# Designing a minibinder against a Frankiaceae helicase

The surface this binder covers runs along a helical stretch of a Frankiaceae helicase. It begins with a cluster of arginines, passes over exposed leucine and valine side chains, and reaches an acidic patch beside a phenylalanine and a proline.

The target, possibly a single domain of the helicase: MNNEPQIAAADRARRRERLEHSVQQLSDAQVQADEDEFRLGLAALREFSHNHGHTRVPDGQLDPSGFPLATWVAGQRVAHLEDRLPPARRSALERIPGWQWEPATQR

The starting minibinder, 75 residues long: PSLAEKLLQLYEYFLKRFRKYFRFFFFLEASFKPLPARDNPSPSFRRAFVAQFYNFIKNYKKLKKNFVELIELEQ

Predicted starting complex, target first:
């Protein structure tokens, strides 16, 4: 009696189970990474506000500070405009001194 | 969603973040001249970012291995 097909099927089932577990761990890591990214962006924005007295972050070409704060801020504003920004994140941004959802473009 | 759909969503997420932050990470690790004090990231911010970026790389590598495994299992 040759059991090679059954052994191969069992091996594939174990590999698939481990893959599903690993993918779930990556899904959890994505959630944590998204939380940590917001925290870092908020911290960078808070430092910018403290140091400059406003939150009109120049694009990366105008401010070579390194962290892509202008891109991050733009992403938050777009999320807010599209009603995708969780209330807790909206509130956290609104507490930053000088924060504006629609900054003046001529000043 | 299927396992392939989950992996594709994760791949797009981590790839986008890798591309977004790679230049900043390289700047932090390669820079020998300080930025003006007003624009210089605090030491604690630099440490938190570097830790985040290394975790990001780790997850991106694991994701690539998971894609290979899925392809082999779907044969």

The binder lays two helices against this surface, with a long loop between them. All structures here are computer models, and the binding outcomes are predictions drawn from them, not measurements. Each candidate makes several substitutions in the binder and is compared with the parent sequence, meaning the best design so far.

1. Are F24L, D39M, A48L and L73F good or bad for binding? Bad, the prediction says, so they are dropped. Binder F24 rests on target G66, F67 and P68, whereas leucine reaches only S65. Position 73 loses its contact with target R15 and its backbone hydrogen bond to R12. The binder's new L48 meets target R39 and L40, apparently too little to compensate.

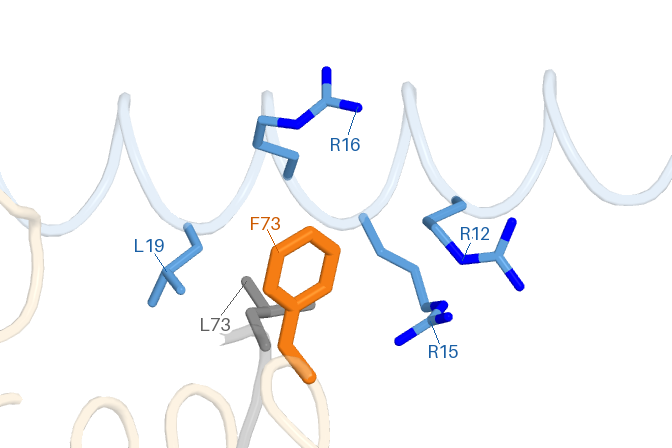
L73F beside target R12, R15, R16 and L19, with the old side chain gray, the new one orange and target residues blue. Only one of the repeated predictions is pictured each time, with dashes for its possible hydrogen bonds; the text follows the consensus of the predictions, so the two can differ.

2. Is binding lost with L3F, L10Y, K20R and F27M? Yes, predicted binding declines sharply, and the parent sequence stays. The binder adopts a different pose, in which none of these positions keeps a stable contact. Its L3 and L10 normally lie along the target helix between L19 and Q30, where larger rings may not fit.

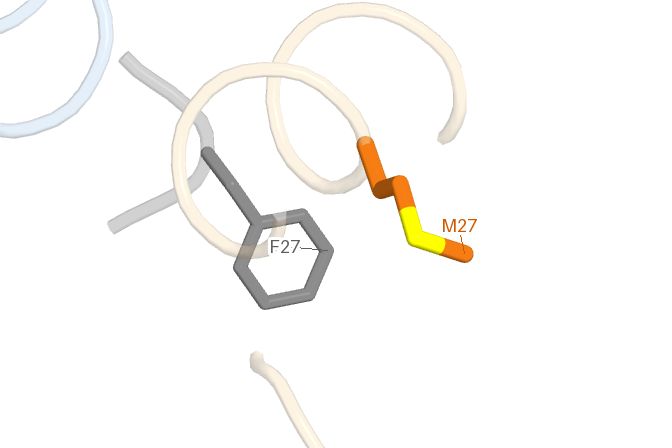
F27M, with the old binder laid onto the new pose and no target residue near enough to draw.

3. Is the candidate with L3W, Y13S and F49W a stronger binder than the parent sequence? No, it is predicted to be far weaker and is discarded. Binder W3 gives up target L19 but hydrogen-bonds to E20, while binder S13 bonds to target Q30 in place of the D34 backbone. Binder W49 keeps target F67 and adds P68. These modest changes do not explain so large a drop.

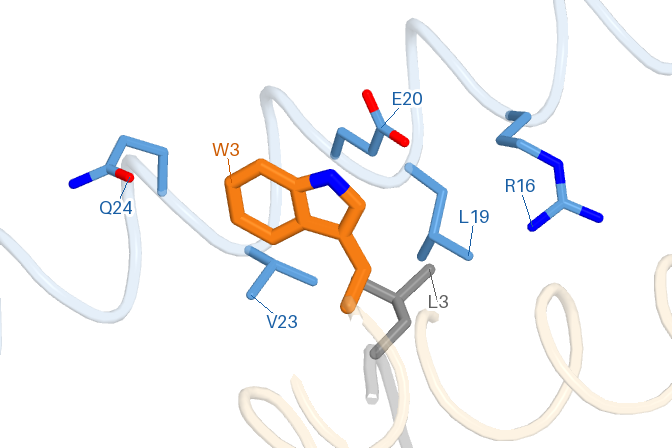
L3W near target L19, E20 and V23.

4. How is binding affected by Y21A, R38L and P41K? Negatively in the model, so none is kept. Binder Y21 hydrogen-bonds to target E37 and lies against F67 and P68, all of which the much shorter alanine loses. In the loop, replacing binder R38 removes contact with target N51 and H52. Either loss could contribute.

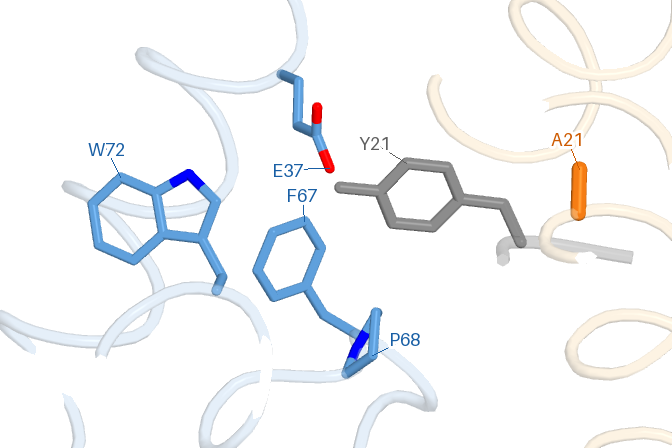
Y21A facing target E37, F67, P68 and W72.

5. Do Y13F, F24Y, F45R and N66L enhance binding to the target? No, computed binding is essentially unaltered, and the parent sequence stands. Arginine at binder position 45 exchanges packing on target A44 and F67 for salt bridges with E47 and D63. Binder L66 loses the hydrogen bond to target S22 but reaches V23, and binder F13 no longer bonds to target D34. The gains and losses may cancel.

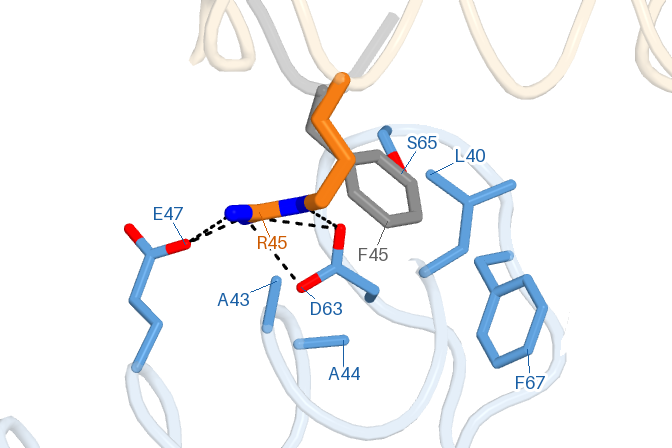
F45R among target L40, A44, E47, D63 and F67.

6. Good or bad for binding: N59A, L70N, E72H and E74L? Very bad, by prediction, and the set is rejected. Binder positions 69 and 72 both lose their salt bridges to target R15, and the shortened position 59 scarcely reaches target L26. Binder N70 still meets target L19, but a polar amide is probably a poor partner for that hydrophobic side chain.

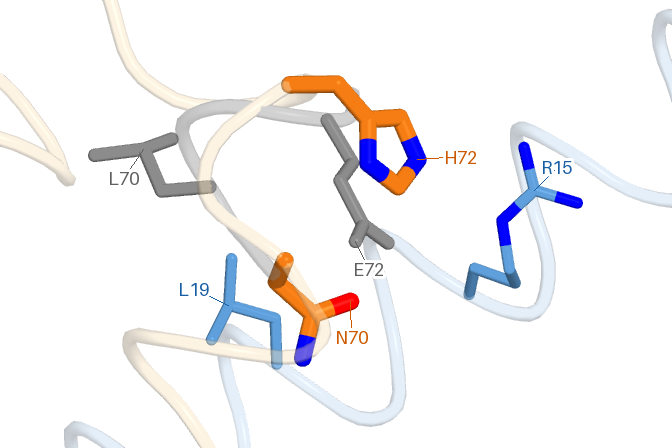
L70N and E72H beside target R15 and L19.

7. Is binding lost with K6L, L70A and E72A? Yes, it is expected to fall steeply, leaving the parent sequence in place. The model cannot place this candidate reliably, so its contacts are unknown. The original side chains touch target V23, L19 and R15, respectively, and the alanines plausibly remove both hydrophobic cover and a favorable charge pair.

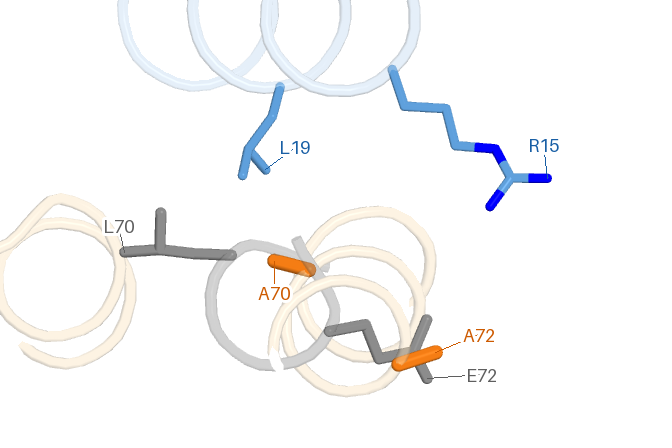
L70A and E72A with target R15 and L19.

8. Do L10Y, R17G and Y21F make a stronger binder than the parent sequence? No, a much weaker one in the prediction, and they are set aside. No trustworthy pose emerges. Glycine cannot reproduce the salt bridge from binder R17 to target E37 and may loosen the helix, while phenylalanine lacks the hydroxyl that binder Y21 offers the same glutamate. Tyrosine might also crowd target L26 and Q30.

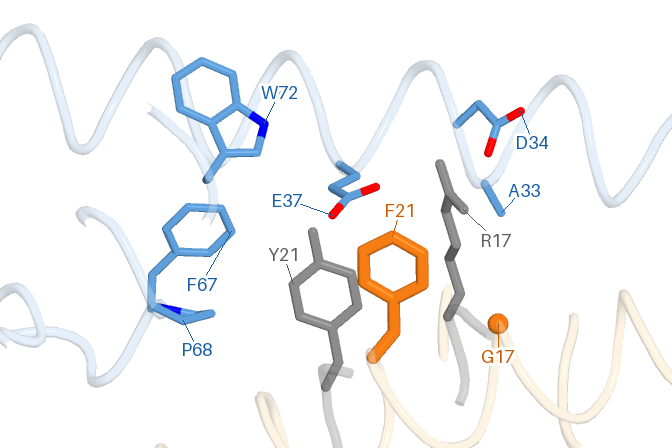
Y21F and R17G near target D34, E37, F67 and P68.

9. How do Y21I, R38Y and S42N affect binding? Negatively, as modeled, so the parent sequence continues. Isoleucine is hydrophobic, yet it holds none of the tyrosine's contacts with target E37, F67 and P68, suggesting that a ring's shape and reach matter here. The binder's loop also loses its hydrogen bonds to target N51 and E47.

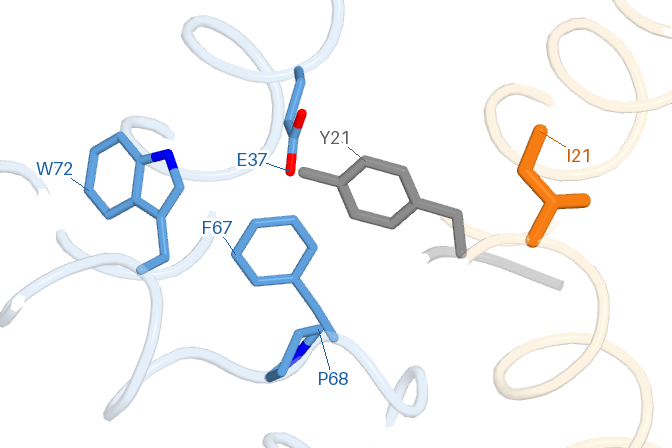
Y21I opposite target E37, F67, P68 and W72.

10. Does the candidate with Y13K, R38K, N66L and E74N enhance binding? No, predicted binding is about the same, and it is not adopted. The new lysines only graze target Q30 and N51, and binder E69 loses its salt bridge to target R15. Binder L66, however, spreads across target L19, S22, V23 and L26, which may offset those losses.

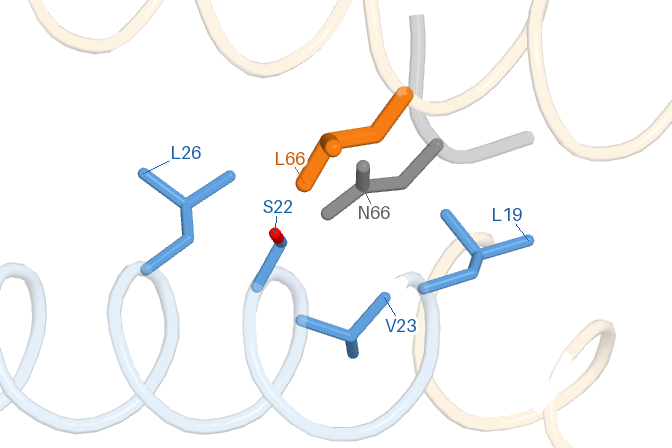
N66L against target L19, S22, V23 and L26.

11. Is binding lost with K6R, L10Q and Q52L? No, predicted binding improves, and this candidate becomes the parent sequence. Binder Q10 keeps leucine's packing on target L26 and Q30 while adding hydrogen bonds to S27, Q30 and the V23 backbone, so glutamine seems suited to this partly polar surface. Binder R6 adds a hydrogen bond to target Q24. Binder L52 gives up a bond to the target's A33 backbone and rests on D36 and E37. The substitutions arrive together, so none earns sole credit.

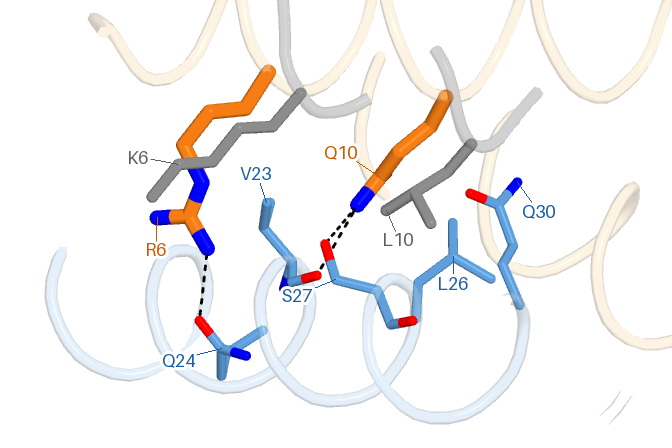
L10Q and K6R along target V23, Q24, L26, S27 and Q30.

12. How is binding affected by Y21W, N40W and F45Y? It isn't, really, according to the prediction, so the parent sequence holds. Binder W21 still hydrogen-bonds to target E37 and lies on P68, now touching W72 instead of T71. Binder Y45 has the same partners as the phenylalanine it replaces, and binder W40 finds no lasting contact.

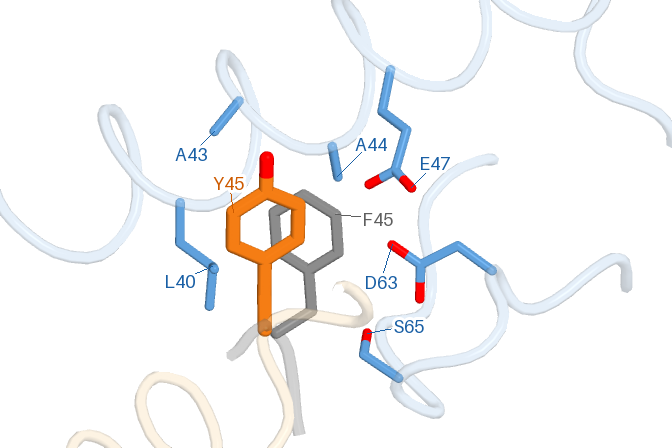
F45Y beside target L40, A43, A44 and E47.

13. Do Y13N, P41E and N59Q enhance binding? No, modeled binding stays about level, and they are not carried forward. Binder N13 hydrogen-bonds to target Q30, and the longer binder Q59 reaches target Q30 and the A29 backbone. Replacing the loop proline loses contact with target S65 and G66, perhaps evening things out.

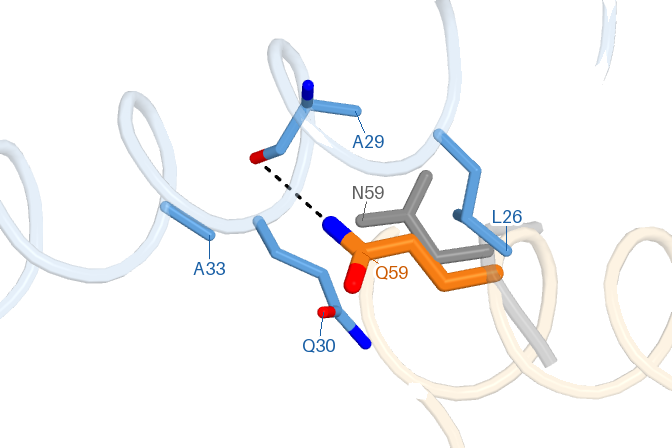
N59Q near target L26, A29, Q30 and A33.

14. Are Q10R, Y13I, N66R and L70M good or bad for binding? Very bad in the computation, so all are dropped. The binder shifts, and its positions 10, 13 and 66 lose their hold, including the hydrogen bonds to target S22, S27 and Q30. Of the new residues, only M70 stays in contact, on target L19. The long, charged arginines may be hard to accommodate between the helices.

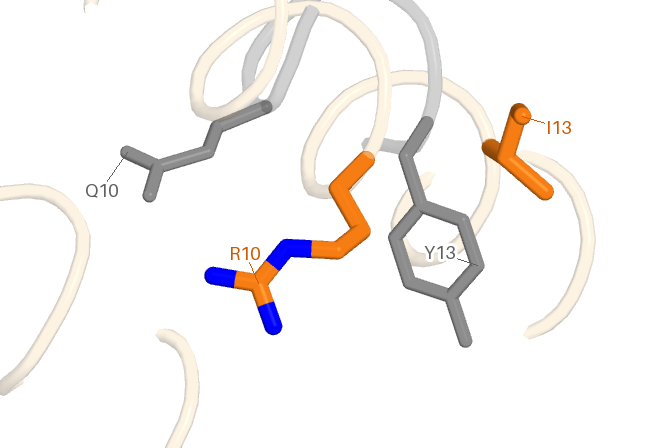
Q10R and Y13I, with the old binder laid onto the new pose and no target residue near enough to draw.

15. Is the candidate with R6K, Y21F and E74Q a stronger binder than the parent sequence? No, it is predicted to be roughly equivalent and is not retained. Hydrogen bonds to target Q24 and E37 disappear, as does a salt bridge to R16. Binder F21 still lies against target E37, F67 and P68, and binder K20 regains a salt bridge to target E37. In this setting, the ring seems more important than its hydroxyl.

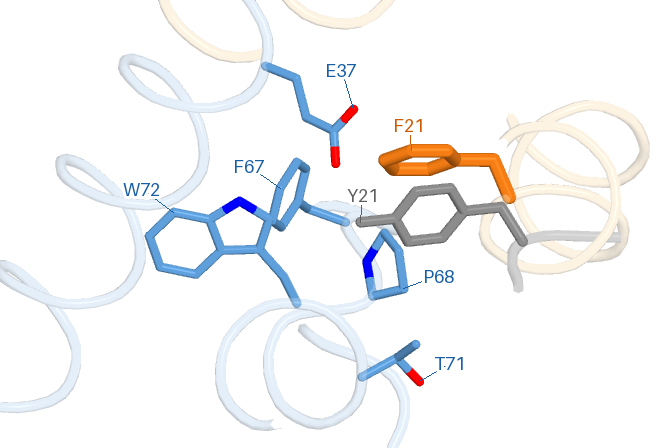
Y21F among target E37, F67, P68, T71 and W72.

16. How is binding affected by R46K, A48G, L63W and L70F? Positively, the model predicts, and the substitutions are kept. Binder W63 and F70 meet the same partners as the leucines they replace, target L26 and L19, while binder K46 and G48 make little or no contact. Broader rings may cover those exposed leucines better, though the contacts alone do not establish the cause.

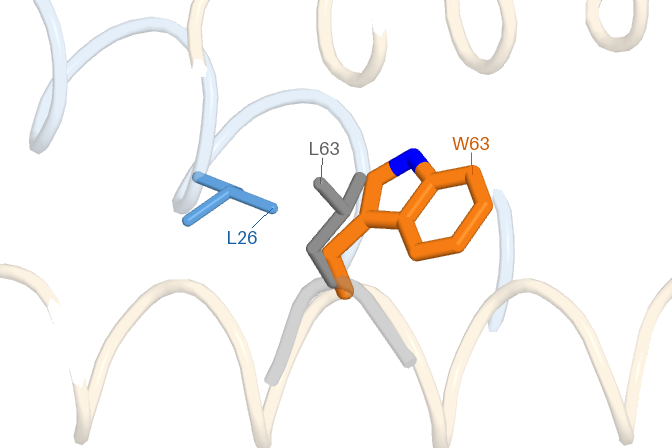
L63W against target L26.

The best design overall carries K6R, L10Q, R46K, A48G, Q52L, L63W and L70F. It is predicted to bind better than the starting design, with a confidently modeled interface.

Its sequence: PSLAERLLQQYEYFLKRFRKYFRFFFFLEASFKPLPARDNPSPSFKRGFVALFYNFIKNYKKWKKNFVEFIELEQ

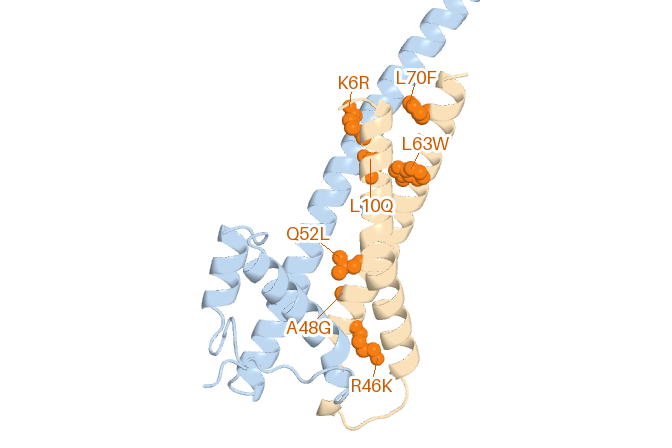
The whole final complex, with the target pale blue, the binder pale orange and side chains that differ from the start as orange spheres.

So what does this target want? Because every candidate changes several residues, preferences at single positions are inferences. The predictions favor hydrophobic cover over target L19, V23 and L26, supplied by binder L3, L7, W63 and F70. Where the surface turns polar at target S27 and Q30, they favor glutamine at binder position 10, which both packs and hydrogen-bonds.

They also favor complementary charges on either side: binder E72, supported by E69 and E74, facing target R15 and R16, and binder R17 and K20 facing target D34 and E37. Binder position 21 does best with an aromatic ring beside target E37, while binder F24 and F27 cover target F67 and P68. Binder F45, F49 and L52 gather around target L40, although position 45 also tolerates tyrosine or arginine.

The choices to avoid are those that accompany predicted losses: aromatic rings at binder position 3, tyrosine or arginine at 10, glycine at 17, alanine or isoleucine at 21, a small or polar side chain at 70, and removal of the negative charge at 72.